Q: The most distinctive feature of this site is a tyrosine on a target loop, its ring exposed where a binder can cover it. The target is probable endonuclease 4 from the Terrabacteria group, whose family repairs damaged DNA. The binder is a 68-residue minibinder built from helices.
Target sequence: MIKIGSHVGMKAPKYLLGSVEEALSYGANALMVYTGAPQNSRRTALDKLFLPEAHALMKENNIDNLDLIVHAPYLINLGNTVKPETFQAGIDLLTVEIERSIAFKAKYMVLHPGAHVGAGSELAIQSIIKGLDIVNENNNDLIIALETMAGKGTEIGRTFEEIAQIIAGVKRPEMLGVTLDTCHIHDAGYDVSDLDALLNEFDKVIGLDKLKVIHLNDSKNERGSHKDRHANLGVGSIGYDHLANIVYDERLSHVVKILETPYIDDMPPYADEIKGLKEYK
Starting binder: MKEQFKFFNDRSSSARYVARTFEEEIEKKEEKGNDEGAREAFERFLDLAYEFEGEEVYDELIEYLKNQ
Which residue is that tyrosine, and what surrounds it?

A: It is the target's Tyr74. In the starting model, the binder's second helix covers it with Ser14, Ala15 and Val18, and the third helix adds Leu48, Phe52 and Glu53. To one side, the binder's Asp10 forms salt bridges with the target's Lys220 and Arg229. All of this is computed, structures and outcomes alike: a model judges predicted interfaces, and nothing here is measured.

Q: The first round's edit is Arg11Tyr, in the loop before the second helix. Arg11 lies against the target's Arg229, positive beside positive. What does tyrosine do?

A: The edit is predicted to be neutral, so the starting design remains the current lead. Tyr11 still rests on Arg229 and also reaches the target's Lys152. The like-charge pairing is gone, but so is the binder's Leu48 contact with Tyr74. Perhaps relieving the repulsion matters little because Arg11 already sits comfortably along Arg229.

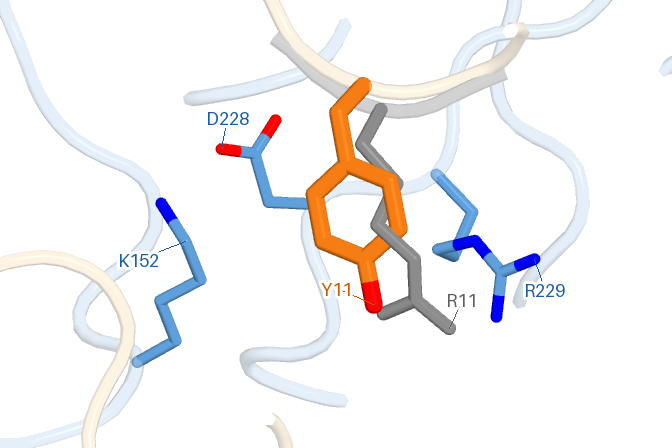
Close-up of Arg11Tyr, with the old side chain in gray, the new one in orange and the target's Lys152, Asp228 and Arg229 in blue. Here and below, any dashes link polar atoms that lie close in one sampled model; the description keeps to bonds found in a majority of the models.

Q: Next is Arg16Gln, on the second helix. Arg16 hydrogen-bonds to the target's Tyr270 and to the backbone of Thr261, and lies against Tyr263. Can a shorter, neutral side chain stand in?

A: By the model, this version is much less likely to bind, and the edit is dropped. Gln16 only grazes Pro262 and Tyr263, and both hydrogen bonds vanish. The whole binder also settles differently, with Phe5 and Asn9 losing contacts to the target's Tyr263. The likely reason is that glutamine is too short to replace arginine's reach.

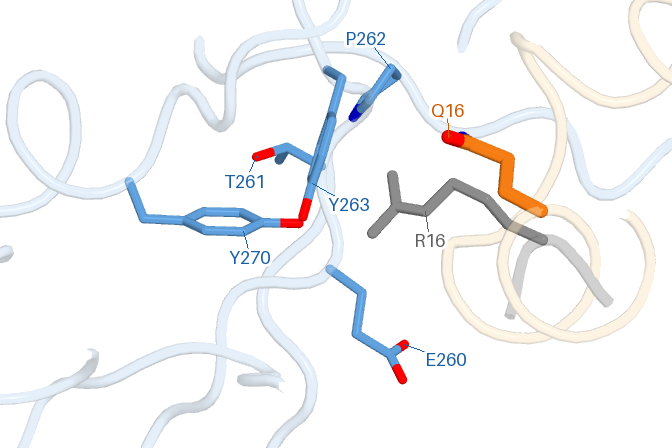
Close-up of Arg16Gln beside the target's Glu260, Thr261, Pro262, Tyr263 and Tyr270.

Q: The third round tries Thr21Ser, further along the second helix. Thr21 touches the target's Pro38 and hydrogen-bonds to Gln39. What follows from removing one methyl group?

A: The edit is expected to enhance affinity, and it becomes part of the current lead. Ser21 keeps its contact with Pro38 but not the hydrogen bond to Gln39, while the binder's Val18 now touches Gln39. One inference is that a smaller side chain lets the helix fit this loop better, though the listed contacts alone hardly account for the gain.

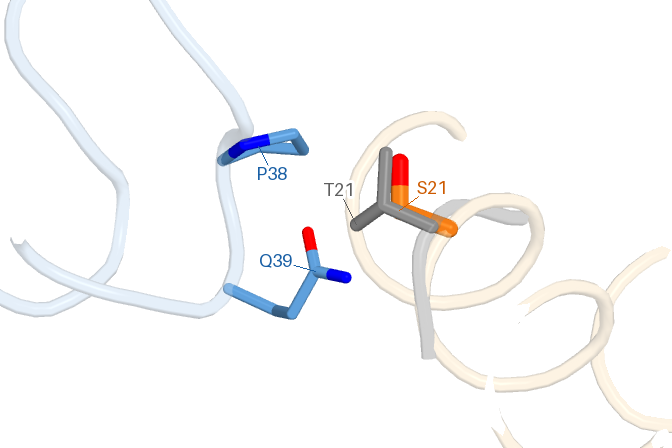
Close-up of Thr21Ser beside the target's Pro38 and Gln39.

Q: Now Tyr17His, on the same helix. Tyr17 spreads across the target's His7, Tyr34 and Pro38. Would a smaller aromatic ring serve?

A: It comes out behind in the prediction, so Tyr17 stays. His17 still meets His7 and Tyr34 but no longer reaches Pro38. Nearby, Arg16 loses its contact with Tyr263, though it gains a hydrogen bond to the backbone of Glu260. Histidine is smaller and more polar than tyrosine, which probably suits this surface less well.

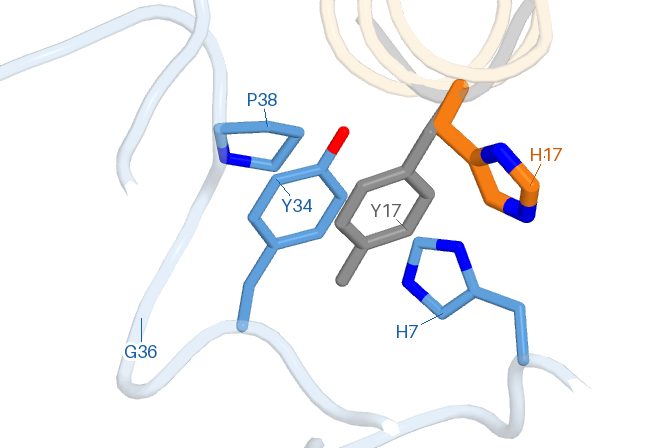
Close-up of Tyr17His beside the target's His7, Tyr34, Gly36 and Pro38.

Q: The fifth round's edit is Val18Ala, one turn before Ser21 on the second helix. In the current lead, Val18 touches the target's Pro38, Gln39 and Tyr74. Does trimming it cost anything?

A: On the contrary, the edit is predicted to be beneficial, and it joins Thr21Ser in the current lead. Ala18 gives up Gln39 but keeps Pro38 and Tyr74. Elsewhere, the binder's Ser13 gains a hydrogen bond to the target's Tyr34, while Tyr17 loses His7. A slimmer side chain may allow a closer fit here, but that is only an inference.

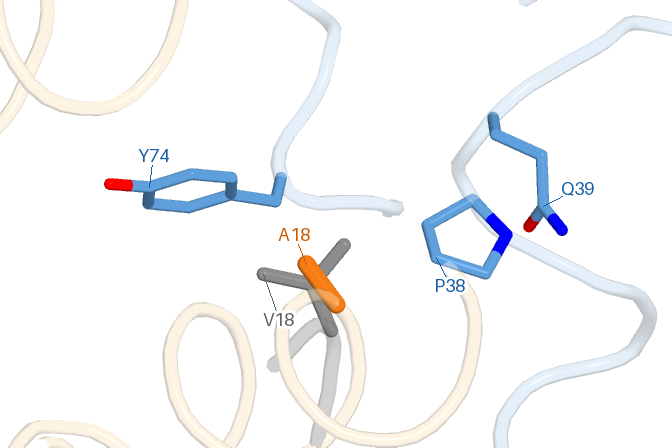
Close-up of Val18Ala beside the target's Pro38, Gln39 and Tyr74.

Q: Next comes Glu53Ser, on the third helix. Glu53 forms a salt bridge with the target's Lys152 and hydrogen-bonds to Tyr74. What happens with a small, uncharged residue?

A: The prediction is strongly deleterious, and Glu53 is kept. Ser53 makes only slight contact with Tyr74, Lys152 and Gly153, so the salt bridge and the hydrogen bond both disappear. A new contact between the binder's Tyr17 and His7 does not make up for them. The simplest reading is that Lys152 needs a negative partner, which serine cannot be.

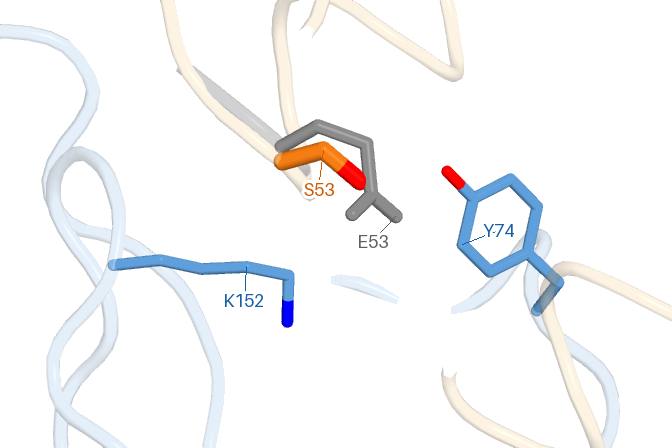
Close-up of Glu53Ser beside the target's Tyr74 and Lys152.

Q: What about Phe52Leu, the neighbor on the third helix? Phe52 lies over the target's Tyr74, Leu75, Ile76 and Asn77.

A: No real change is predicted, and the current lead stands. Leu52 keeps Tyr74 and Asn77 but lets go of Leu75 and Ile76, while Glu53 picks up extra contact with Tyr74. The contacts that survive may be enough at this position, with no strict need for an aromatic ring.

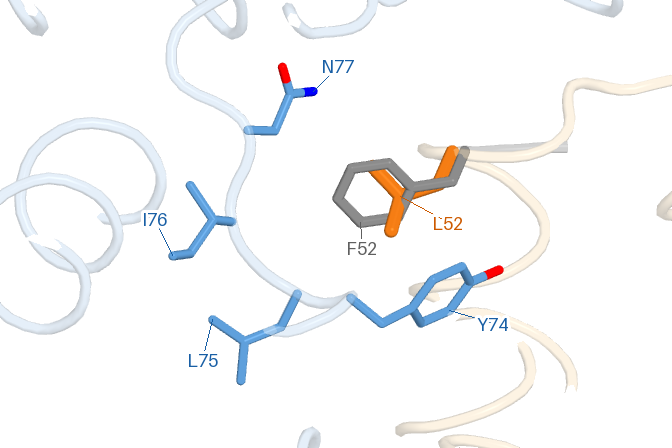
Close-up of Phe52Leu beside the target's Tyr74, Leu75, Ile76 and Asn77.

Q: The eighth round's edit is Ser12Asp, in the loop before the second helix. Ser12 makes only faint contact with the target's His112, Asp228 and His230. Does a negative charge find a use there?

A: It finds partners, yet the edit is predicted to be neutral and is not carried forward. Asp12 hydrogen-bonds to the target's His112 and His184. It also comes near Glu147, Asp181 and Glu260, all negatively charged like itself. Repulsion from those acids plausibly offsets the new hydrogen bonds.

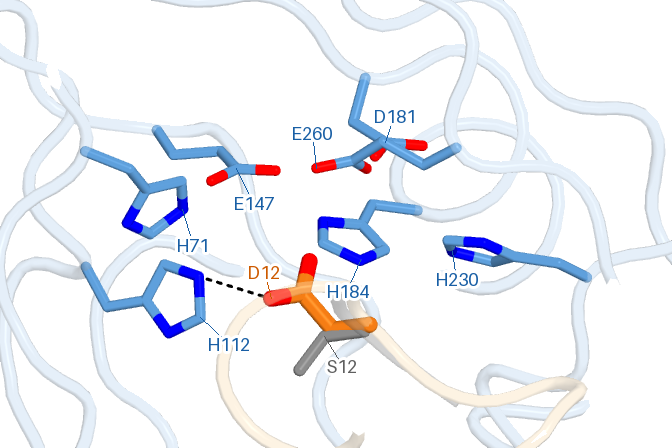
Close-up of Ser12Asp beside the target's His71, His112, Glu147, Asp181, His184, His230 and Glu260.

Q: Position 11 returns with Arg11Phe. In the current lead, Arg11 still lies against the target's Arg229, and its backbone hydrogen-bonds to His230. Does a ring without a hydroxyl fare any differently from tyrosine?

A: By the model it is about as likely to bind as the current lead, which therefore stays as it is. Phe11 keeps the contact with Arg229 but loses the backbone hydrogen bond to His230. The binder's Ser13 gains a touch of His7. Arginine, tyrosine and phenylalanine all rest on Arg229, which may be why this position is so tolerant.

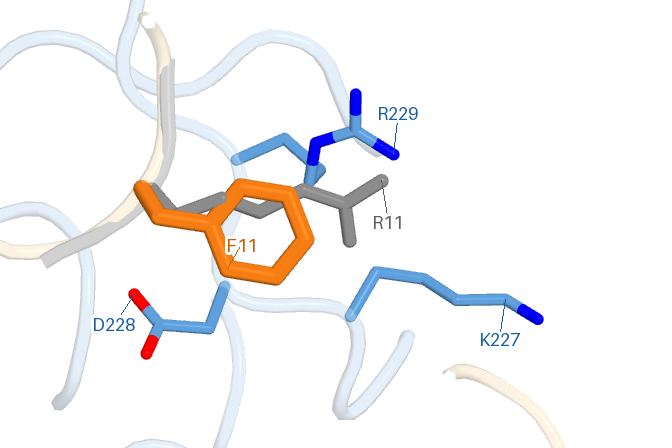
Close-up of Arg11Phe beside the target's Lys227, Asp228 and Arg229.

Q: Next, Leu48Tyr on the third helix. Leu48 sits against the target's Tyr74 and Leu75. Would a larger aromatic side chain cover them better?

A: The edit is expected to reduce affinity, so Leu48 remains. Tyr48 touches the same two target residues, so its own contacts do not explain the drop. Across the interface, Ser13 loses its hydrogen bonds to Tyr34 and Glu260, even as Tyr17 and Glu53 gain contacts. The added bulk may disturb the fit.

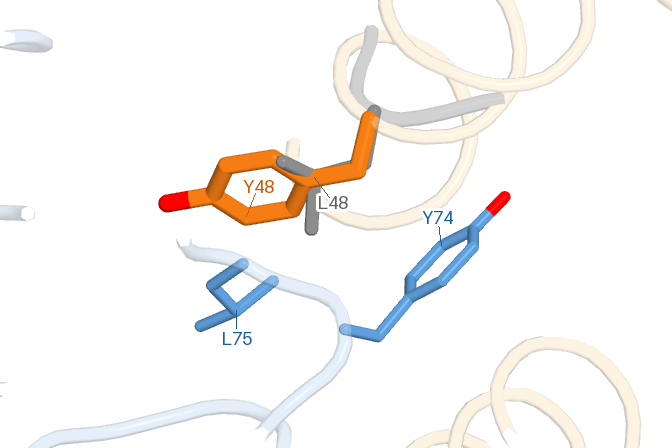
Close-up of Leu48Tyr beside the target's Tyr74 and Leu75.

Q: The eleventh round reverses a charge near the end of the second helix: Glu25Arg. Glu25 hydrogen-bonds to the target's Gln39. Does the sign matter?

A: Apparently not much: the edit is predicted to be neutral, and the current lead is unchanged. Arg25 lies against Gln39 without the hydrogen bond, and comes close to the target's Arg42, another positive charge. Gln39 is itself uncharged, so it may have little preference for either sign.

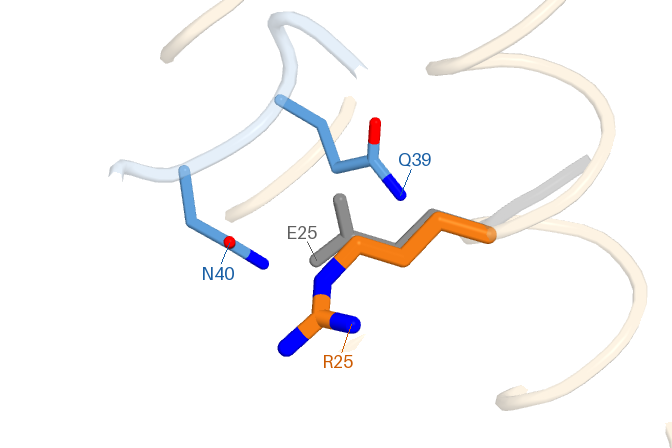
Close-up of Glu25Arg beside the target's Gln39 and Asn40.

Q: Position 52 comes up again with Phe52Arg. This puts a long, charged side chain where the phenylalanine covers Tyr74 and its neighbors. Is that tolerated?

A: It is, with a prediction level with the current lead, which keeps Phe52. Arg52 still touches Tyr74 and Asn77, and it hydrogen-bonds to the target's backbone at Tyr74 and Ile76. Those bonds may make up for the lost aromatic surface. Leucine also keeps Tyr74 and Asn77, so these two contacts are common to every side chain tried here.

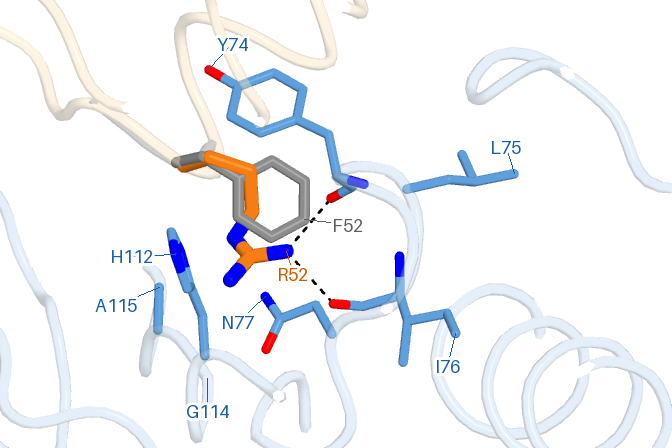
Close-up of Phe52Arg beside the target's Tyr74, Leu75, Ile76, Asn77, His112, Gly114 and Ala115.

Q: Now Ala15Asn, on the second helix, where the small Ala15 sits directly against the target's Tyr74. Is there a place for a polar side chain?

A: The model predicts a severe loss, and Ala15 is retained. Asn15 still touches Tyr74, but Ser14 no longer does, and Ser13 loses its hydrogen bond to Tyr34. New contacts from Ser13, Tyr17 and Ser21 do not compensate. Asparagine is both larger and more polar than alanine, and either trait could be the problem against this ring.

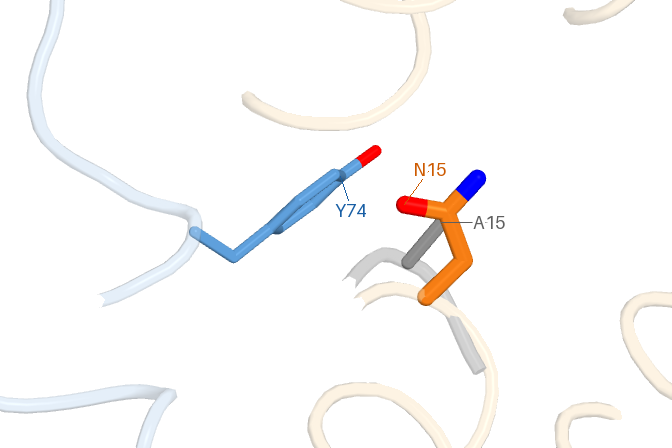
Close-up of Ala15Asn beside the target's Tyr74.

Q: And Phe5Gln, on the first helix? Phe5 rests on the target's Tyr263, ring near ring.

A: The prediction is neutral, and Phe5 stays in the current lead. Gln5 holds no lasting contact with the target. Arg16 also shifts, trading its Tyr263 contact and Tyr270 hydrogen bond for one to the backbone of Glu260. Phe5 probably sits at the margin of the interface, where its loss costs little.

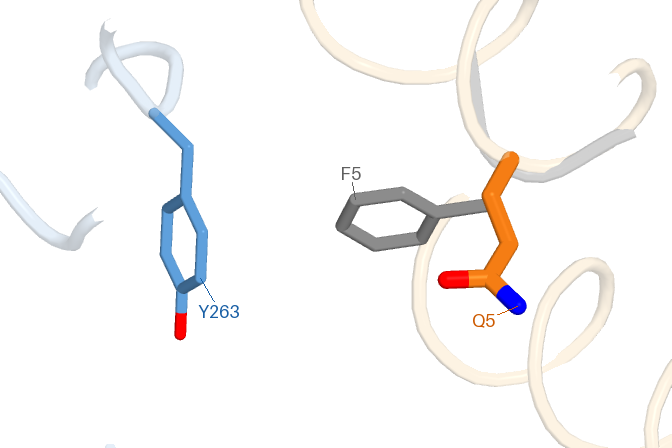
Close-up of Phe5Gln beside the target's Tyr263.

Q: Which design leads once every round is done?

A: The one carrying Thr21Ser and Val18Ala. It is predicted to bind better than the starting design, with each edit coming out ahead when it was added.
Final binder: MKEQFKFFNDRSSSARYAARSFEEEIEKKEEKGNDEGAREAFERFLDLAYEFEGEEVYDELIEYLKNQ

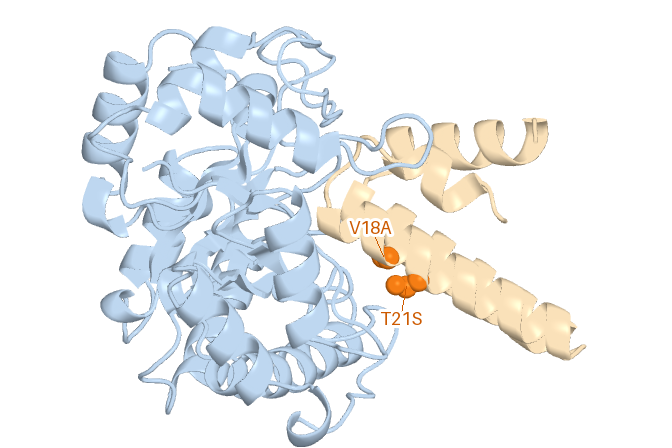
The whole final complex, with the target in pale blue, the binder in pale orange and the side chains that differ from the start as orange spheres.

Q: So what does this target want from a binder?

A: The predictions favor a snug second helix against Tyr74 and Pro38. That means small side chains at positions 15, 18 and 21, with a polar asparagine avoided at 15. Position 17 favors tyrosine over histidine. Position 16 favors arginine, long enough to reach Thr261 and Tyr270; glutamine falls short.

On the third helix, position 53 favors a negative side chain facing Lys152, and serine is a poor substitute. Position 48 favors leucine over the bulkier tyrosine. Positions 5, 11, 12, 25 and 52 look forgiving, at least for the edits tried. Asp10, with its salt bridges to Lys220 and Arg229, looks worth keeping, but no round tests it.

A broader lesson is that added contacts do not guarantee a better prediction: Ser12Asp gains hydrogen bonds without gaining ground, while two trimmed side chains come out ahead. Whether any of these designs really binds remains unknown.